# Fitting a minibinder to the copper chaperone PCu(A)C

The surface covered by this binder was a patch of β-strands and neighbouring loops on PCu(A)C, a copper chaperone from Gammaproteobacteria. It offered exposed methionines, a loop of mostly small residues, and arginines around the edges. Every structure and every change in binding described here came from computation, with nothing measured.

Target sequence: MKRTITALTLVISLAACSIESAPLVASDVHIMRPIPGASATAGYLSLTNTTGQPITITRVASPQFASVEMHESAIEDGISRMYPLPQVTVLPGQSVDFRRGGKHLMLRNPVNEFESVQLQFHAGVALVLTVDAAVED

Starting binder, 67 residues: SEIEEEIKKLFERAESLIKEMKEKGADPRRVDHHKVVLMDLQMQFENGGDVEEILDQIKKLLEVIEQ

Predicted structure:
């Protein structure tokens, strides 16, 4: 009886790792090919929170770039402006879109040659999502 | 400074050319990408970024747009 319970616990742990959906899910991921000679490019995606609690993204990183920043474009008095977003909160069961004319990722200073880009999303110290995408155009 | 004034003129030229691309029916994704790159350089300039690097980057953007 006690040995069976211990073995069942291990099986449940393995099943949880292989069956459960991720708490944050990316879709429609697009990473733009850098303009020749340019040091920065843009990325777009949709992020969905599948949990019952808010997820606040505080940092994005990529091994292919020196930095990744979250930005938002807006029109103020007829002028397009861009602002850094220090964090983005995805409410329970909701999605946040990084789309043209709104939020985007700014990927700066490639550190190597690459065929694909990995994005690493952090909520505080926790890594909550890793995404791989091909470069477009 | 002379470099800062040159950068401002090149920003205005890039804005005009991107608007012209849009009016001529260029691919909206390419138009938006050029606009985002330009706005990033403008933000760096407003935040006191390296003017020599910004000048180099705006010239590279214009080379691509003017093709």

The binder laid helix 2 across the strands, while helix 3 met the target loop running from Ile35 to Ser39. Each mutant was made from the working design, the best so far, and compared with it. Substitutions always refer to the binder.

## Helix 2 and the target's strands

The first mutant combined R29Y, D32Q, V37N and Q57E, and it scored far below the starting design. Binder Tyr29 removed a like-charge pairing with target Arg100, but Gln32 gave up the salt bridge to that arginine and a hydrogen bond to target Tyr44. Binder Asn37 only grazed target Ile35. On helix 3, Glu57 still bonded to target Ser39 but lost the backbone of Gly37, plausibly because a carboxylate, unlike an amide, cannot donate a hydrogen bond. Any of these losses could have contributed.

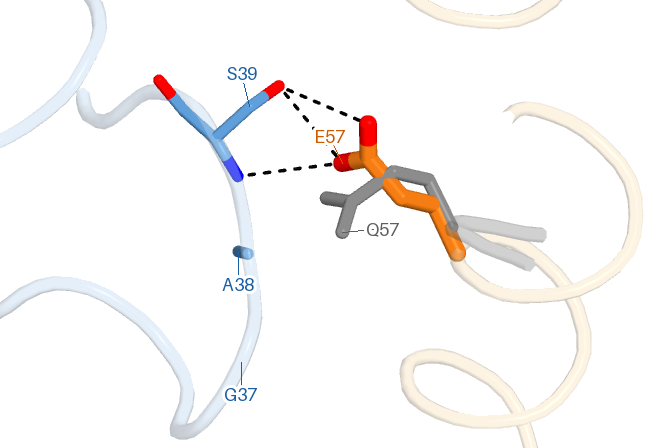
Q57E beside target Gly37, Ala38 and Ser39, with the old side chain in gray, the new one in orange and target residues in blue. Throughout, dashed lines are the polar contacts of just the one model drawn; the text goes by what most predictions agree on, which may be fewer bonds.

H33Y, tried alone, had a negative predicted effect. The binder's histidine had rested against target Met32 and Ile35 and donated or accepted a hydrogen bond at Thr41. Tyrosine still touched all three, but bonded to the backbone of Ile35 instead, and binder Val37 lost contact with that isoleucine. The larger ring may have been an awkward fit here.

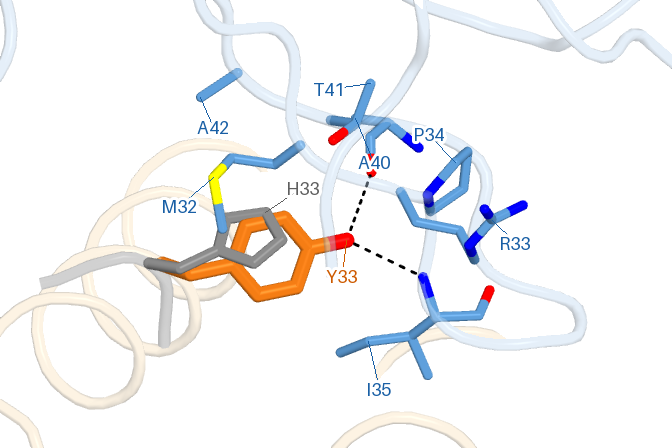
H33Y among target Met32, Ile35 and Thr41.

Together, D32Y, M43V, E53N and V64W were predicted to be harmful. Binder Tyr32 found hydrogen bonds to target Ser73 and the Gly101 backbone, but lost the aspartate's bonds to Tyr44 and Arg100. The short Val43 hardly reached target Met82, which methionine had lain against. On helix 3, Asn53 lost a faint contact with target Ser39, and Trp64 added one with Pro36. The new contacts evidently did not make up for the old.

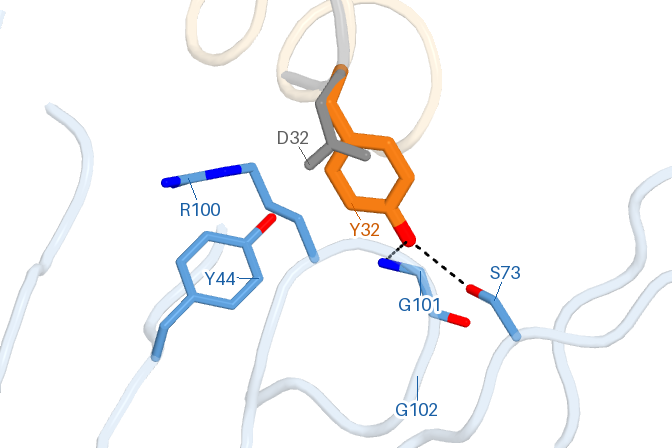
D32Y with target Tyr44, Ser73, Arg100 and Gly101.

A mutant carrying R29M, V36I, D40N and Q57L scored far below the working design. Binder Met29 settled against target His30, Met32 and Tyr44, and Ile36 spread over more of the strands. However, Asn40 reduced the salt bridge with target Arg108 to a hydrogen bond, and Leu57 could not bond to the Gly37–Ser39 stretch at all. Those polar interactions may have been worth more than the added nonpolar contact.

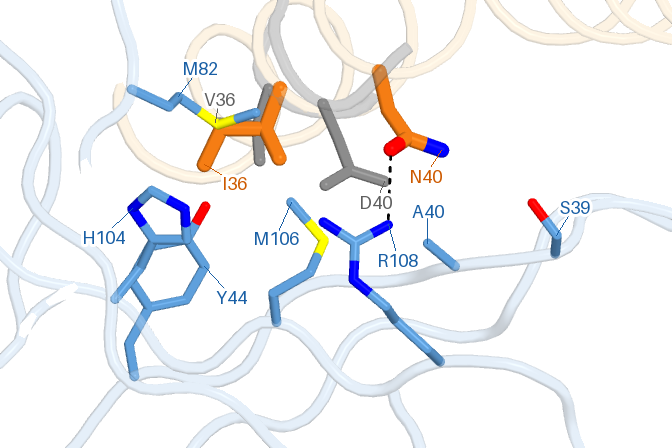
V36I and D40N near target Met82, His104, Met106 and Arg108.

The predicted effect of R29N, H33Y, M39Y and D40Y was strongly negative. Binder Asn29 left target Arg100 for Met32 and Tyr44, while Tyr33 bonded to the backbone of Ile35 and Ala40. Binder Tyr39 hydrogen-bonded to target Ser80 but lost Met82, and Tyr40 met Arg108 without a complementary charge. Since H33Y had already been unfavorable alone, the cost probably had several sources.

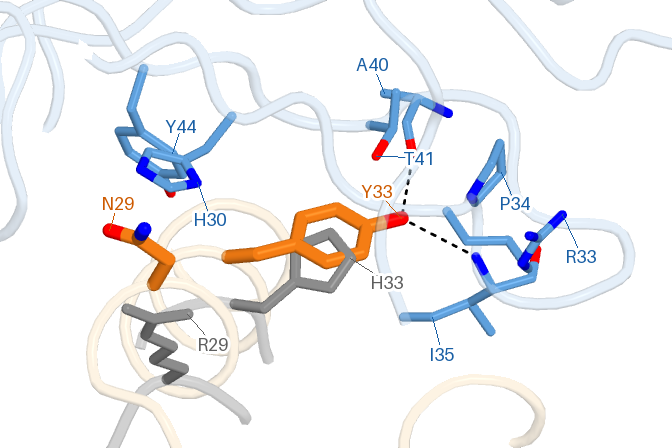
H33Y and R29N with target His30, Ile35, Ala40, Thr41 and Tyr44.

R29Y, H34F, K35D and K60H were predicted to be harmless as a group, with no gain to justify keeping them. Binder Tyr29 lay against target His30, Met32 and Tyr44 and hydrogen-bonded to Arg100, which the original arginine would have repelled. Binder Phe34 touched target Ile35 as histidine had, Asp35 lost the lysine's bond to Ser80, and His60 shifted from Gly37 to Pro36. Gains and losses may have cancelled, or each may have been small.

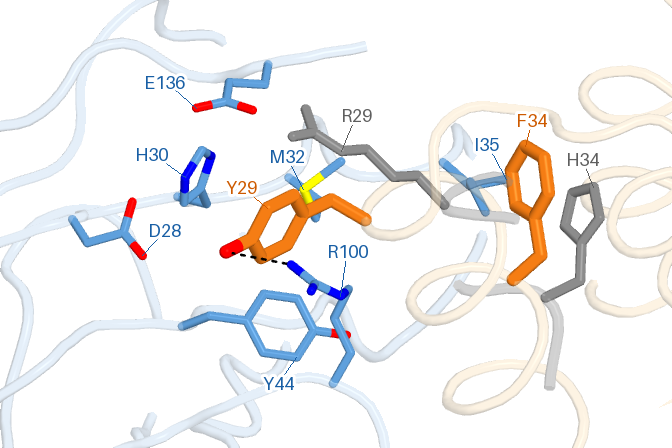
R29Y and H34F near target His30, Met32, Ile35, Tyr44 and Arg100.

With D32Y, H33Y, K35A and V64L, the mutant scored below the working design. Binder Tyr32 kept a hydrogen bond to target Tyr44 but could not form the Arg100 salt bridge, and Tyr33 again gave up the bond to Thr41. Binder Ala35 no longer reached the target, and Leu64 moved from target Ile35 to Ala38. H33Y might by itself have accounted for the decline.

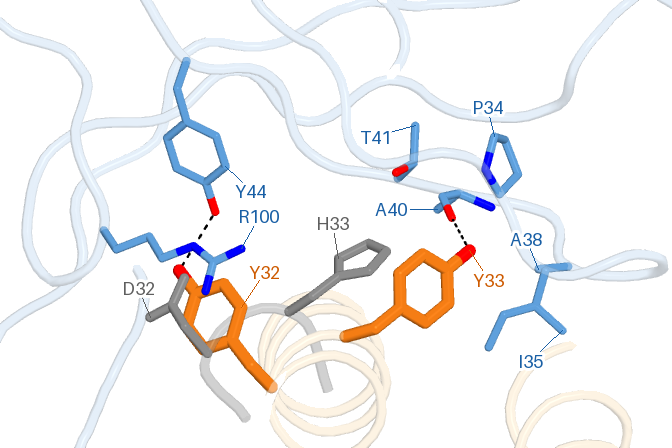
H33Y and D32Y among target Ile35, Ala40, Thr41, Tyr44 and Arg100.

## Helix 3 and the target's Ile35 loop

V37Y, M43L, Q57Y and K60Y were predicted to be very harmful. The complex could not be modelled reliably, so no new contacts could be read from it. Three of the original binder residues, Val37, Gln57 and Lys60, had faced the same short target loop. Putting a tyrosine at each may have crowded it, although the change at position 43 could also have mattered.

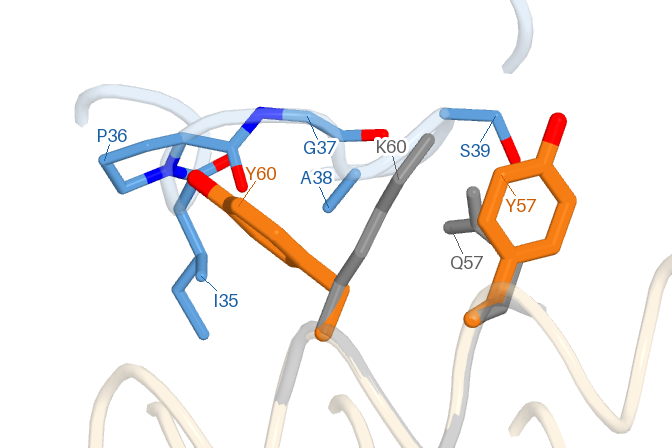
Q57Y and K60Y by target Ile35 to Ser39, with the mutant laid onto the earlier design's pose.

K60I alone scored level with the working design and was not kept. Isoleucine touched target Gly37 as the binder's lysine had, suggesting that this contact needed no positive charge. Binder Val37 lost target Ile35 here too, so that loss was a poor explanation for the earlier cost of H33Y.

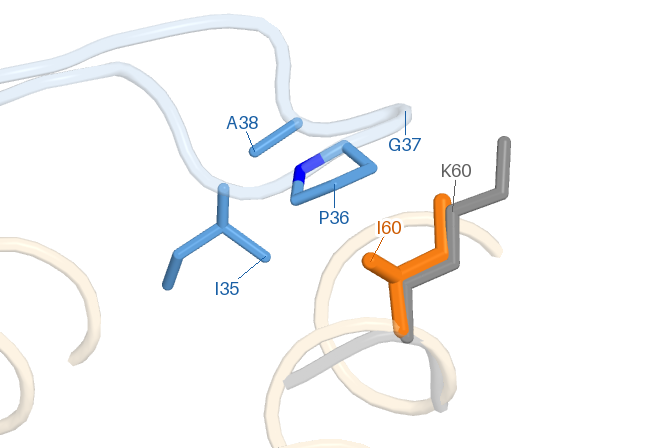
K60I next to target Pro36 and Gly37.

The predicted effect of V64T was neutral, and the valine stayed. Threonine has nearly the same branched shape and made the same contact with target Ile35. This position near the end of helix 3 apparently tolerated a hydroxyl in place of a methyl group.

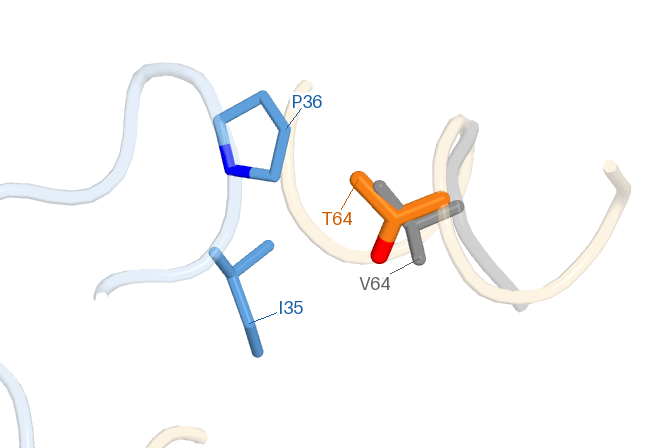
V64T beside target Ile35 and Pro36.

## Around the target's Met82

The single substitution M43Q scored far below the working design. Binder Met43, on helix 2, had lain against target His71 and Met82. Glutamine lost the histidine but stayed on Met82 and even hydrogen-bonded to its backbone. An amide must shed bound water to enter an interface, and the new bond probably did not repay that cost at a site suited to a nonpolar chain.

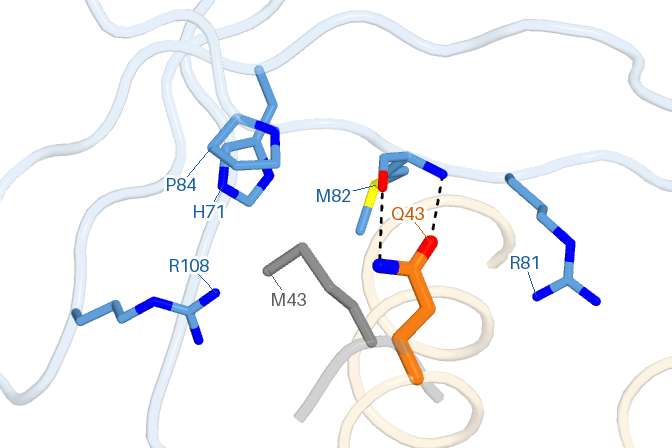
M43Q near target His71 and Met82.

M39F also had a strongly negative predicted effect on its own. The binder's methionine had fitted against target Ser80 and Met82, whereas phenylalanine yielded no trustworthy model of the complex. A rigid ring may not have fitted where a flexible chain could, but there was no dependable structure to confirm this.

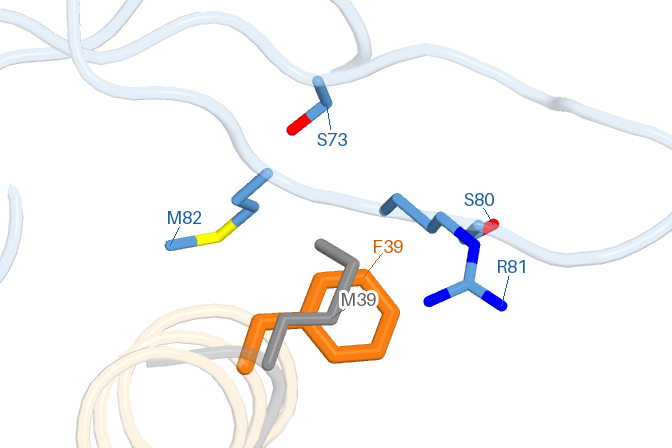
M39F beside target Ser80 and Met82.

M43R was predicted to be harmful, though less so than M43Q. The arginine left target His71 and Met82 and formed a salt bridge with Glu69, which also brought it close to the like charge of target Arg108. Both substitutions pointed toward a preference for a nonpolar side chain at binder position 43.

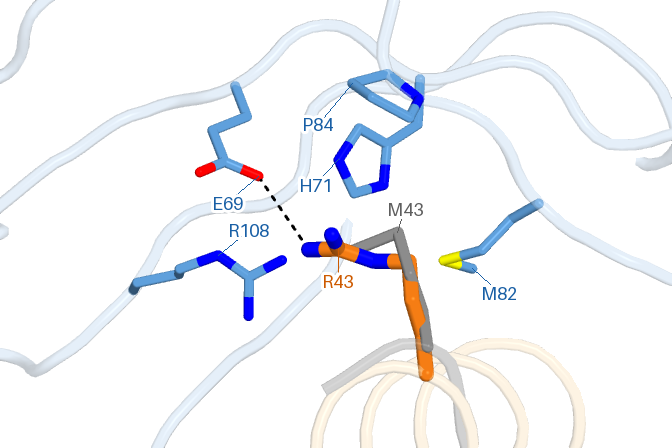
M43R among target Glu69, His71, Met82 and Arg108.

## The start of helix 2 and the target's Met32

R29Y, H33Q, M39L and E66K together scored above the starting design, and this mutant became the working design. Binder Tyr29 replaced the repulsion at target Arg100 with contacts to His30, Met32, Tyr44 and Arg100 itself, including a hydrogen bond to His30. Binder Gln33 kept the bond to target Thr41, reached Ala42, and bonded through its own backbone to Tyr44. Binder Leu39 preserved the contacts with target Ser80 and Met82, while Lys66 stayed clear of the target.

Nearby, binder Pro28 came against target Arg100, and binder Arg30 engaged Met32 and the backbone of Arg33. The start of the helix seemed better seated, although contacts with target His71 and from binder Lys35 to Ser80 were lost. No single substitution could take the credit, and R29Y had already appeared in two mutants that brought no gain.

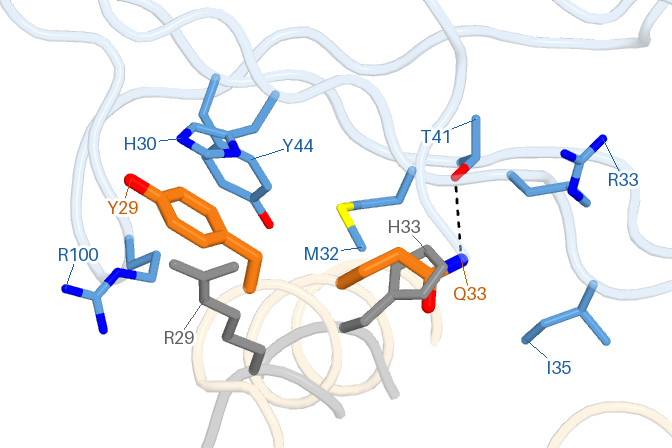
H33Q and R29Y with target His30, Met32, Thr41, Tyr44 and Arg100.

Against this new working design, the predicted effect of Q33I, D40M, Q57H and K60Q was strongly negative. Binder Ile33 touched target Thr41 without being able to hydrogen-bond to it, and Met40 lost the salt bridge to Arg108. Binder His57 merely brushed target Gly37, giving up the glutamine's hydrogen bonds, while Gln60 kept the lysine's contact. Polar links had been removed across the interface, which probably explained the drop.

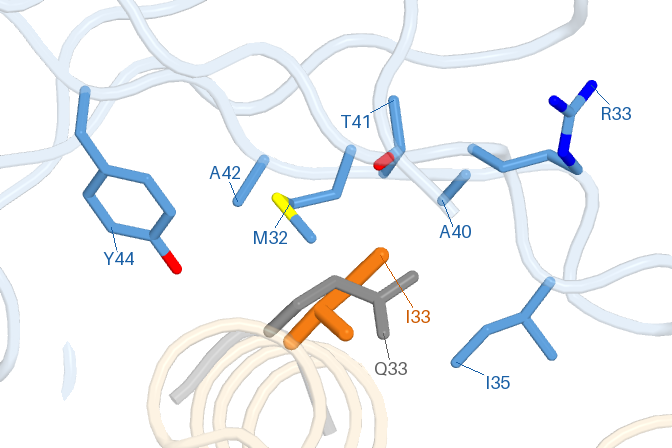
Q33I among target Met32, Ile35, Thr41 and Tyr44.

P28Q, Y29I, R30K and K60Y were predicted to be very harmful. Binder Gln28 scarcely met target Arg100, and Ile29 retained only Met32 of the tyrosine's partners. Binder Lys30 lost the arginine's bonds to the backbone of target Arg33 and Glu136. Binder Tyr60 gained a bond to the backbone of target Pro36, but this apparently could not offset the loosened start of helix 2.

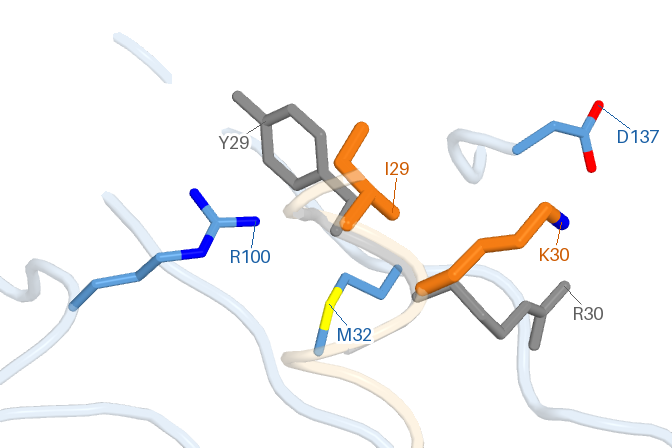
Y29I and R30K near target Met32, Arg100 and Asp137, with the old binder laid onto the new pose.

The mutant with R30K, V36Y, Q44Y and E46D scored about the same as the working design and was set aside. Binder Lys30 again lost its backbone partners, and Asp46 lost the glutamate's salt bridge to target Arg81. The new tyrosine at binder position 44 made no lasting contact. Binder Tyr36 added target Ala42 and Met82 to the valine's His104 and Met106, which may have compensated. R30K was therefore unlikely to be the whole cause of the previous decline.

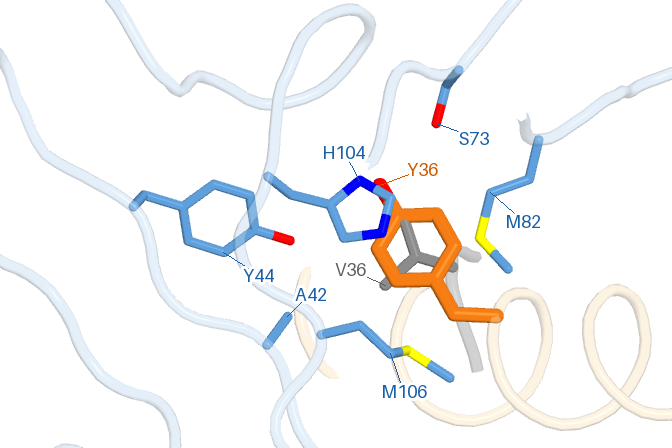
V36Y over target Ala42, Met82, His104 and Met106.

## The middle of helix 2

V37F alone had a positive predicted effect and was carried into the working design. By this stage the binder's valine only skimmed target Ala40 and Thr41. Phenylalanine reached Ile35, Ala38 and Ala40, and binder Leu61 also came against target Ile35. The ring probably filled nonpolar space left open by the small alanines, a benefit that outweighed the loss of binder Gln33's hydrogen bond to target Thr41.

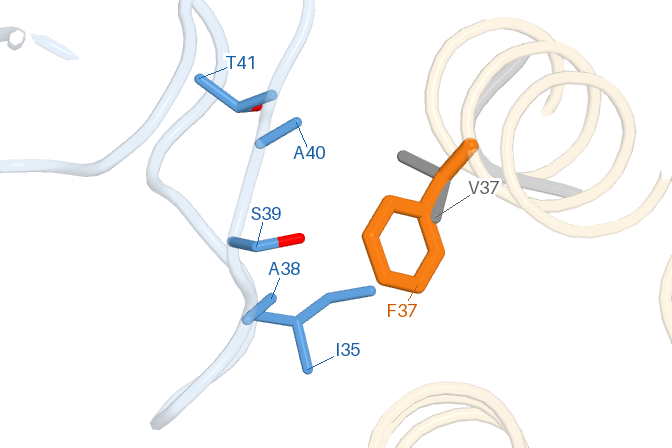
V37F among target Ile35, Ala38, Ala40 and Thr41.

Adding P28V, L39Y, D40F and Q57D gave a mutant that scored far below the working design. Binder Val28 still touched target Arg100, and Tyr39 added a hydrogen bond to Ser80. Binder Phe40 spread onto target Ala40 and His71 but sacrificed the Arg108 salt bridge, while Asp57 held Ser39 and lost Gly37 and Ala38. Broader contact again seemed a poor exchange for well-matched polar groups.

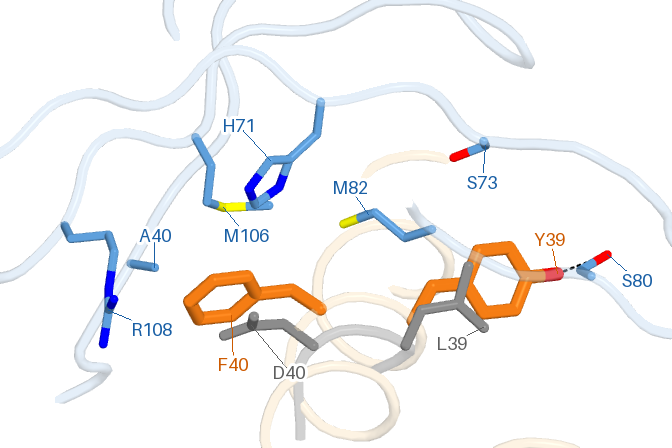
D40F and L39Y near target His71, Ser80, Met82, Met106 and Arg108.

## The interface as a whole

The best design carried R29Y, H33Q, V37F, M39L and E66K. It scored far above the starting design, and its interface was modelled with confidence.

Final binder: SEIEEEIKKLFERAESLIKEMKEKGADPYRVDQHKVFLLDLQMQFENGGDVEEILDQIKKLLEVIKQ

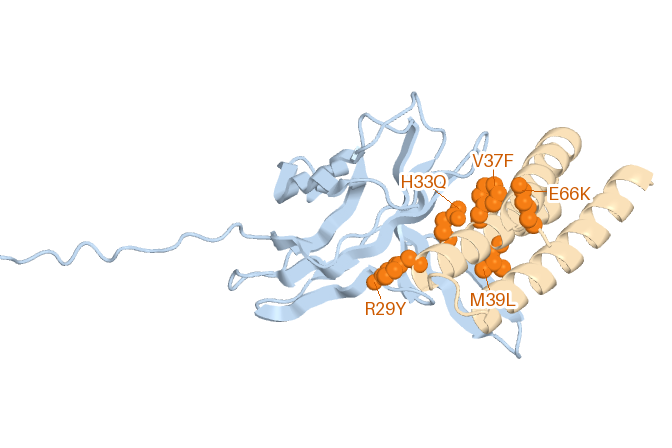
The final complex, with the target in pale blue, the binder in pale orange and side chains that differ from the start as orange spheres.

The predictions favored a nonpolar middle on helix 2. The clearest evidence, from single substitutions, supported phenylalanine at binder position 37 against the target's Ile35 loop and methionine at 43 against Met82. Binder position 39 suited leucine or methionine, while Val36 covered target His104 and Met106. At the start of the helix, the favored design placed Tyr29 between target His30, Met32, Tyr44 and Arg100, with Gln33 nearby, though these two arrived together.

The predictions also favored keeping binder Asp40 paired with target Arg108, Gln57 bonded to Gly37 and Ser39, and Asp32 bonded to Tyr44. Every mutant that replaced one of them scored lower, but always with other substitutions present. Binder positions 60 and 64 were more forgiving, accepting isoleucine and threonine respectively. The changes to avoid were tyrosine at 33, an aromatic ring at 39, a polar or charged side chain at 43, and extra bulk gained at the expense of a well-placed salt bridge or hydrogen bond.